A glutamate on one strand of TeaD, a TRAP-T-associated universal stress protein, lay within reach of all three CDRs of the starting nanobody. Every structure and effect described here came from a computed model of the interface, and none was measured.

The target sequence was: MYKKALIALDGSAPSFRAVEAAIKMTGSIGEISLIYVVNLPHVNAPADGQIMDFFPPQYYKELTKTAQEVLDKAEQMLAPYHKTTKIIESGPPAETILHIAEKDHYDLIIMGSRGLNSIQKLFLGSVSNKVLSLAQPAVLLVK

The starting nanobody, numbered sequentially along its chain, was: QVQLQESGGGLVQAGGSLRLSCAASGNYFGQYVMGWYRQAPGKEREFVAAIVNIWNSTYADSVKGRFTISRDNAKNTVYLQMNSLKPEDTAVYYCASILLGYWGQGTQVTVSS

Predicted complex (target, then binder):
């Protein structure tokens, strides 16, 4: 029985198959959180207040629309089985996933084995490879 | 759909302190990219402070060293600790869910000289 699972999404087919895997494990997972980590230059720059001065929240809403749609779709898929928490965050994807999993005490990470930007020749995408290598909790990679 | 509710505003003498709170509710919880903006009468809304990712915060030059932004994930709440307040800090302060583009209704801060 996993108490708290973190499902990482990037809109790729494997990331949605990670959601489907969580549905198949409904009796084995307590709480589910869904995370999409966005890589936005204006938000991901080193701490620089000047960037934030020029870009109000409504500007970022349009830039993150895809992330919001992906999280909403995953929430909708899970709704018959789990109440979910949605997380949208900015930063390096693997490091952000690992930090949140540790800080908020997730005991399972579920993610696609490859993402949207994966080189097709590689066995694992760069994000999934780093998460698998460094995570303390169990990691379920879904092809 | 995120709903943001600010609190903690009020009247304070110059040199004093206030702590603003912003409670987030709705379909998105655990959001880290949150910030504060302010608008004085007759002026455009300006940036004050933000948590920009899980490691970093940033501040407008006018508030550096005086204001501190922080987050309590368990309460889904962001705080703005405002110290050494000046009359020019008088404004309506708005909380924002920066990545999602939502604004709170605002809370008035008035600093008397």
């Amino acid at each position: 029985m996993y108490k708290k699972a973190l499902i990482a999404l990037d809109g790729s087919a494997p990331s949605f198959r990670a959601v489907e895997a969580a549905i198949k494990m409904t009796g084995s997972i307590g709480e589910i959180s869904l995370i999409y980590v966005v890589n936005l230059p204006h938000v991901n720059a080193p701490a620089d207040g000047q960037i934030m001065d020029f870009f109000p929240p409504q500007y970022y809403k349009e830039l993150t629309k895809t992330a919001q749609e992906v999280l909403d779709k995953a929430e909708q898929m899970l709704a018959p089985y789990h109440k979910t928490t949605k997380i949208i965050e900015s930063g390096p994807p693997a490091e952000t996933i690992l930090h949140i999993a540790e800080k908020d005490h997730y005991d399972l990470i579920i993610m696609g084995s490859r993402g949207l930007n994966s080189i097709q020749k590689l066995f694992l995408g760069s994000v999934s490879n780093k998460v698998l290598s460094l995570a303390q909790p169990a990691v379920l990679l879904v092809k | 759909q995120v709903q943001l509710q600010e609190s903690g505003g009020g009247l304070v003498q110059a040199g004093g302190s206030l702590r603003l709170s912003c409670a987030a509710s709705g379909n998105y919880f655990g959001q880290y990219v949150m910030g504060w903006y302010r608008q004085a009468p007759g002026k455009e809304r300006e940036f004050v402070a933000a948590i920009v990712n899980i490691w970093n915060s940033t501040y407008a030059d006018s508030v550096k060293g005086r204001f501190t932004i922080s987050r309590d994930n368990a309460k889904n709440t962001v705080y703005l600790q405002m110290n050494s307040l000046k009359p020019e800090d008088t404004a309506v302060y708005y909380c924002a869910s920066i990545l999602l583009g939502y604004w709170g209704q605002g809370t008035q801060v008035t600093v008397s000289s």

That glutamate was target E89. The binder's CDR1 ran along the same strand, pairing backbones with K86, while CDR2 reached the target helix bearing E95, T96 and H99. CDR3 lay against target Y60, T64 and I88, and the framework covered target M52, D53 and P57.

The first candidate, I54T in CDR2, was predicted to be detrimental to binding. Isoleucine had packed against target E89, T96 and H99, whereas threonine only grazed H99 and K103. The pose shifted, and binder F47 and V52 came off target M52. The smaller, more polar side chain probably left too little to hold the helix.

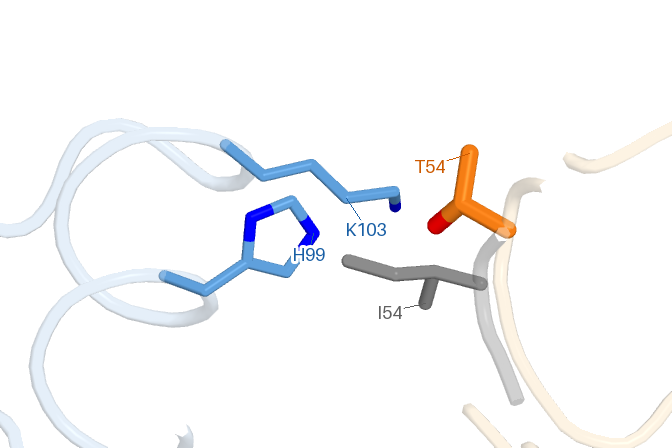
I54T near target H99 and K103, with the old binder laid onto the new pose, the old side chain gray, the new one orange and target residues blue. Each close-up shows one of several predicted models, with close polar atoms joined by dashes; the text goes by what most predictions agree on, which may be fewer bonds.

G30A, in CDR1, made the modelled binding worse. Glycine had brushed target I87 and E89; alanine made no steady contact, and the nanobody took a different pose. Such faint contacts did not explain the move.

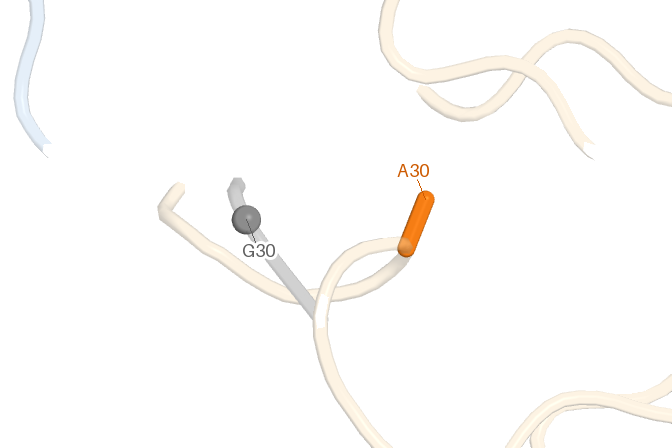
G30A, with the old binder laid onto the new pose and no target residue close enough to draw.

T58K came out level with the working design in the prediction and was not kept. Threonine had hydrogen-bonded to the backbone of target G49 and rested on G49 and M52. Lysine bonded to the backbone of P46 and rested on A47, apparently an even trade.

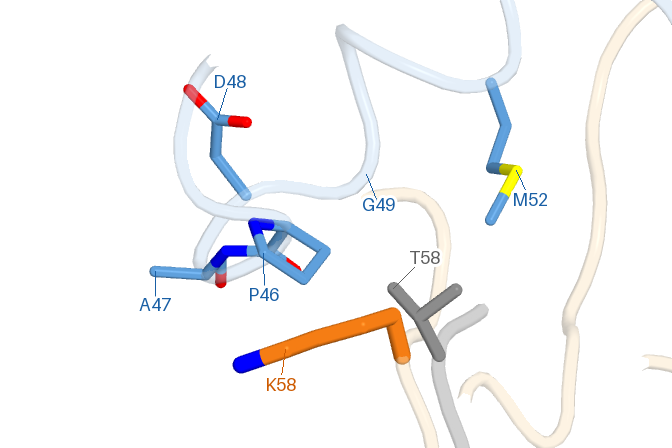
T58K beside target P46, A47, D48, G49 and M52.

With V33M in CDR1, predicted affinity rose. Valine had scarcely reached target V43, E89 and S90, but methionine packed against V43, M52 and Y60. Its longer, flexible side chain seemed to fill a hydrophobic space there. Binder F29 also gained a backbone bond to target I88, although a few packing contacts elsewhere lapsed. This became the working design.

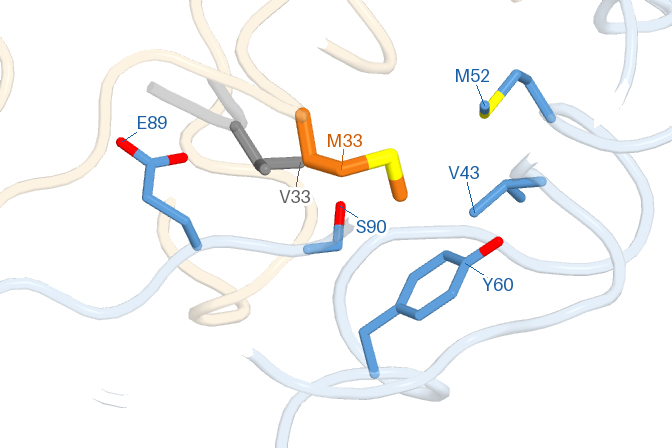
V33M among target V43, M52, Y60, E89 and S90.

The CDR1 replacement Y28G was predicted to harm binding. Tyrosine had lain across target Q68, L71, K86 and I88 and hydrogen-bonded to D72. Glycine offered only a backbone bond to K86, and binder F29 lost its own pairing with the strand. The rearranged loop found other contacts, which evidently did not make up for the ring.

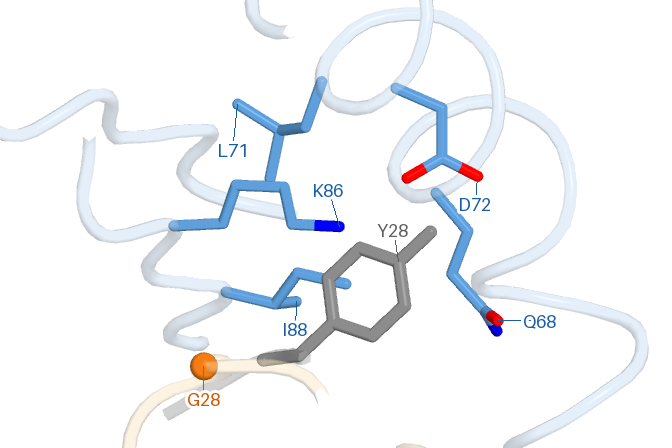
Y28G near target Q68, L71, D72, K86 and I88.

I54S weakened the computed binding. Serine kept the contact with target H99 and added a hydrogen bond to E89, but binder Y28 and F29 lost some of their packing. Taken with threonine, this suggested that hydrophobic bulk was worth more here than a hydroxyl.

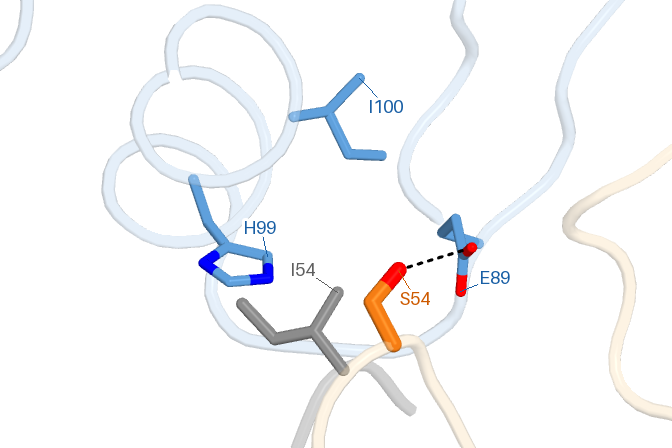
I54S with target E89, H99 and I100, the old binder laid onto the new pose.

Y32R, in CDR1, fell below the working design in the model. Tyrosine had packed on target E89, bonded to it through the backbone and hydrogen-bonded to H99. Arginine kept the E89 contacts and exchanged the H99 bond for a salt bridge to E89. Meanwhile, binder F29 lost its backbone bond to target I88, and binder Q31 its bond to target D104. The charge pair apparently did not repay the disturbance.

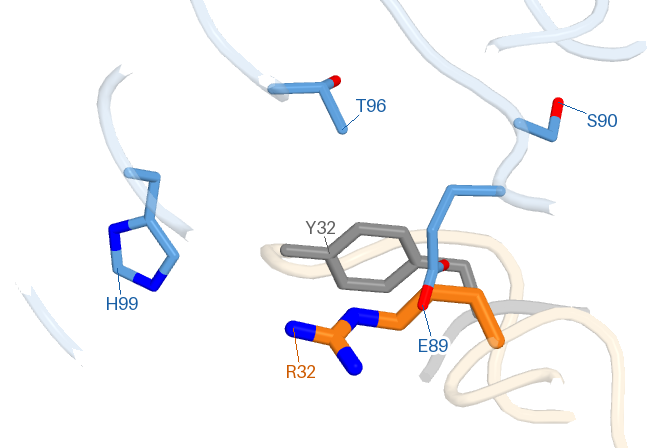
Y32R beside target E89, S90, T96 and H99.

Y32G raised the predicted affinity. The tyrosine's contacts disappeared, and glycine paired backbones with target I88, as binder F29 had before. In CDR2, V52 gained a backbone bond to target S90, and I54 and W55 settled on target T96. Removing the side chain probably let both loops sit better, and the replacement was carried forward alongside M33.

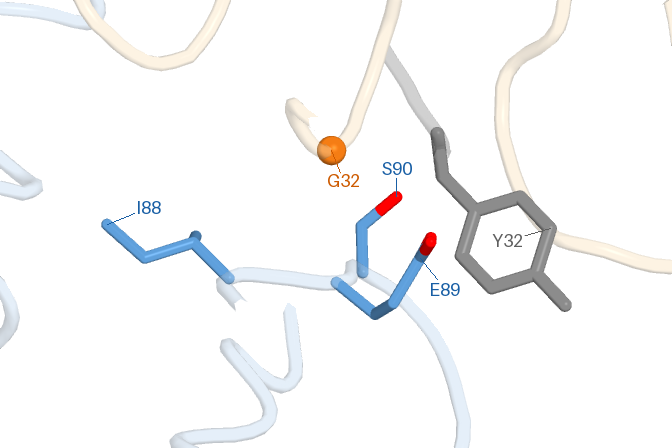
Y32G by target I88, E89 and S90, with the old binder laid onto the new pose.

W55Q, in CDR2, was predicted to be unfavorable. Tryptophan had covered target P92, E95, T96 and H99, while glutamine held no lasting contact. Binder N53 also lost its bond to the backbone of target V43. This face of the helix seemed to need the broad ring.

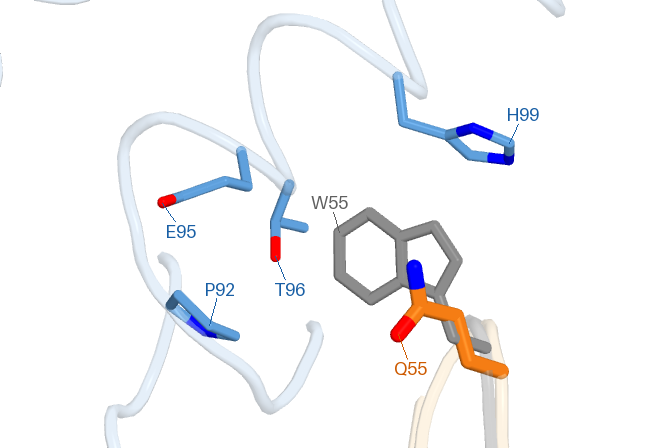
W55Q opposite target P92, E95, T96 and H99.

L99R, in CDR3, made the predicted binding far worse. Leucine had packed on target T64 and S90, with its backbone hydrogen-bonded to T64. With arginine, the nanobody could not be placed reliably, so its new contacts were unknown. Burying a long, charged side chain there was a plausible cause.

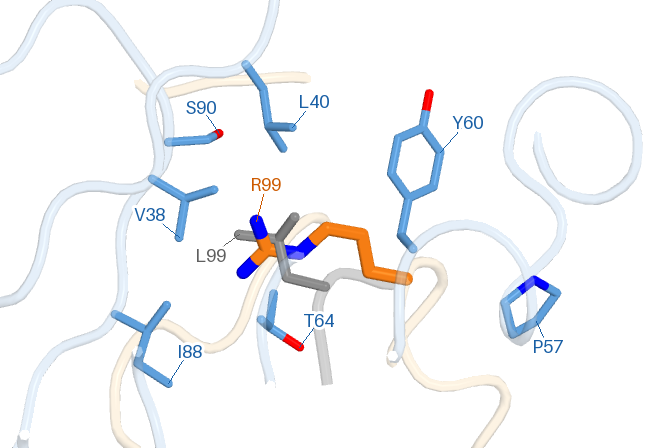
L99R with target V38, L40, P57, Y60, T64, I88 and S90.

M33S landed below the working design in the prediction. Methionine had packed on target M52, Y60 and S90, and serine merely grazed S90. Framework Y37 and F47 also lost hydrogen bonds to target M52 and D53, respectively. As with valine, a short side chain appeared to leave the space unfilled.

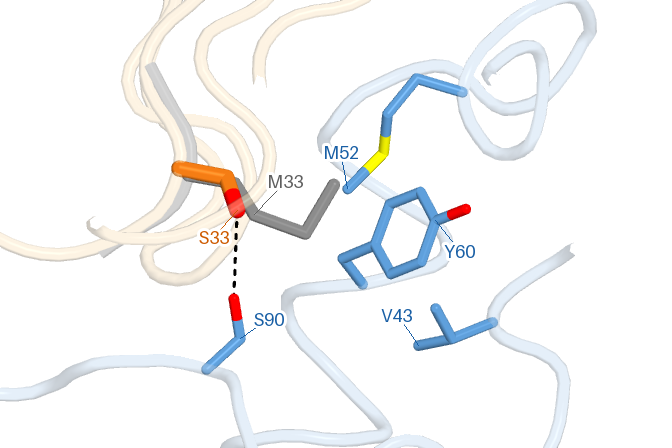
M33S near target V43, M52, Y60 and S90.

With G101P in CDR3, computed affinity dropped. Proline packed on target P57 and K61, which glycine had only brushed. However, binder G32 lost its pairing with target I88, framework hydrogen bonds lapsed, and binder D61 came near the like-charged target D48. The rigid ring may have gained its local contact by unsettling the rest.

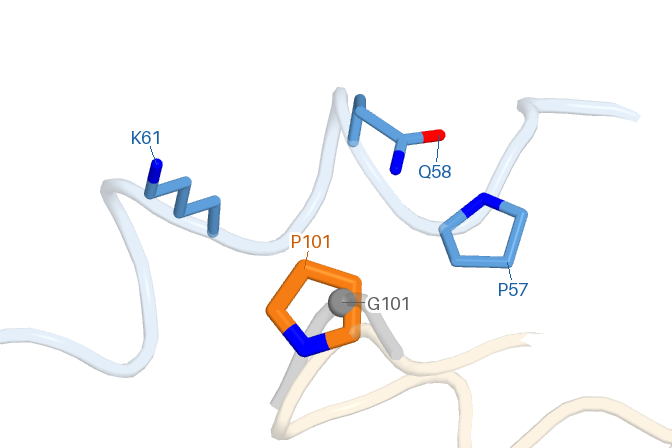
G101P beside target P57, Q58 and K61.

L99K was predicted to be severely detrimental. In place of leucine's fit against target T64 and S90, there was again no trustworthy pose. The matching results for lysine and arginine suggested that this position could not accommodate a long, positive side chain.

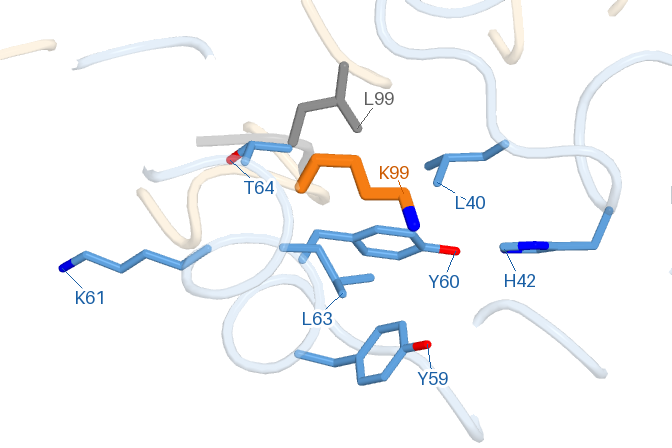
L99K laid onto the earlier design's pose, with target L40, H42, Y59, Y60, K61, L63 and T64.

G30R improved the modelled binding. Glycine had made only glancing contact with target I88 and E89. Arginine packed along I87, paired its backbone with I88 and formed a salt bridge with D104, while binder Y28 let go of target L71. Unlike the earlier alanine, tried before the loop's other changes, it had the reach and charge to engage the aspartate, which probably helped. It joined the working design.

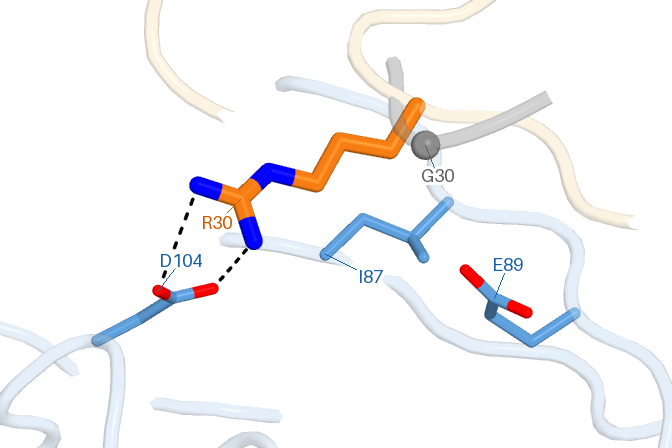
G30R with target I87, E89 and D104.

T58R left predicted affinity about level and was set aside. Threonine had by then been hydrogen-bonding to the backbone of target A47, D48 and G49. Arginine bonded instead to the backbone of V43 and A45 and still packed on A47, while some framework contacts were lost. Like lysine, it seemed simply to find other partners on this loop.

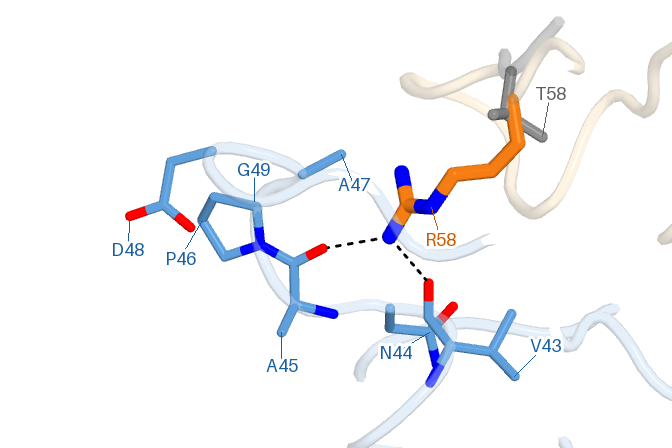
T58R along the target stretch from V43 to G49.

The best design overall carried V33M, Y32G and G30R, all in CDR1. It was predicted to bind far better than the start, with a confidently modelled interface.

Its sequence was: QVQLQESGGGLVQAGGSLRLSCAASGNYFRQGMMGWYRQAPGKEREFVAAIVNIWNSTYADSVKGRFTISRDNAKNTVYLQMNSLKPEDTAVYYCASILLGYWGQGTQVTVSS

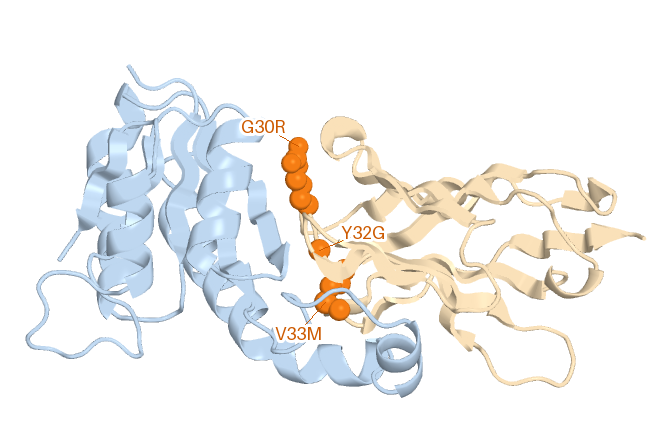
The whole final complex, with the target pale blue, the binder pale orange and the side chains that differ from the start as orange spheres.

The predictions favored a CDR1 that paired its backbone with target K86 and I88, with tyrosine at binder position 28 lying over that strand, arginine at 30 reaching target D104, and glycine at 32 leaving room. They also favored hydrophobic side chains on the surrounding surfaces: methionine at 33 against target V43, M52 and Y60, isoleucine at 54 and tryptophan at 55 on the helix around target H99, and leucine at 99 between target T64 and I88. Binder position 58 tolerated threonine, lysine or arginine as a partner for the target's backbone. The changes to avoid were smaller, polar side chains at 33, 54 or 55, glycine at 28, alanine at 30, arginine at 32, proline at 101 and, above all, lysine or arginine at 99.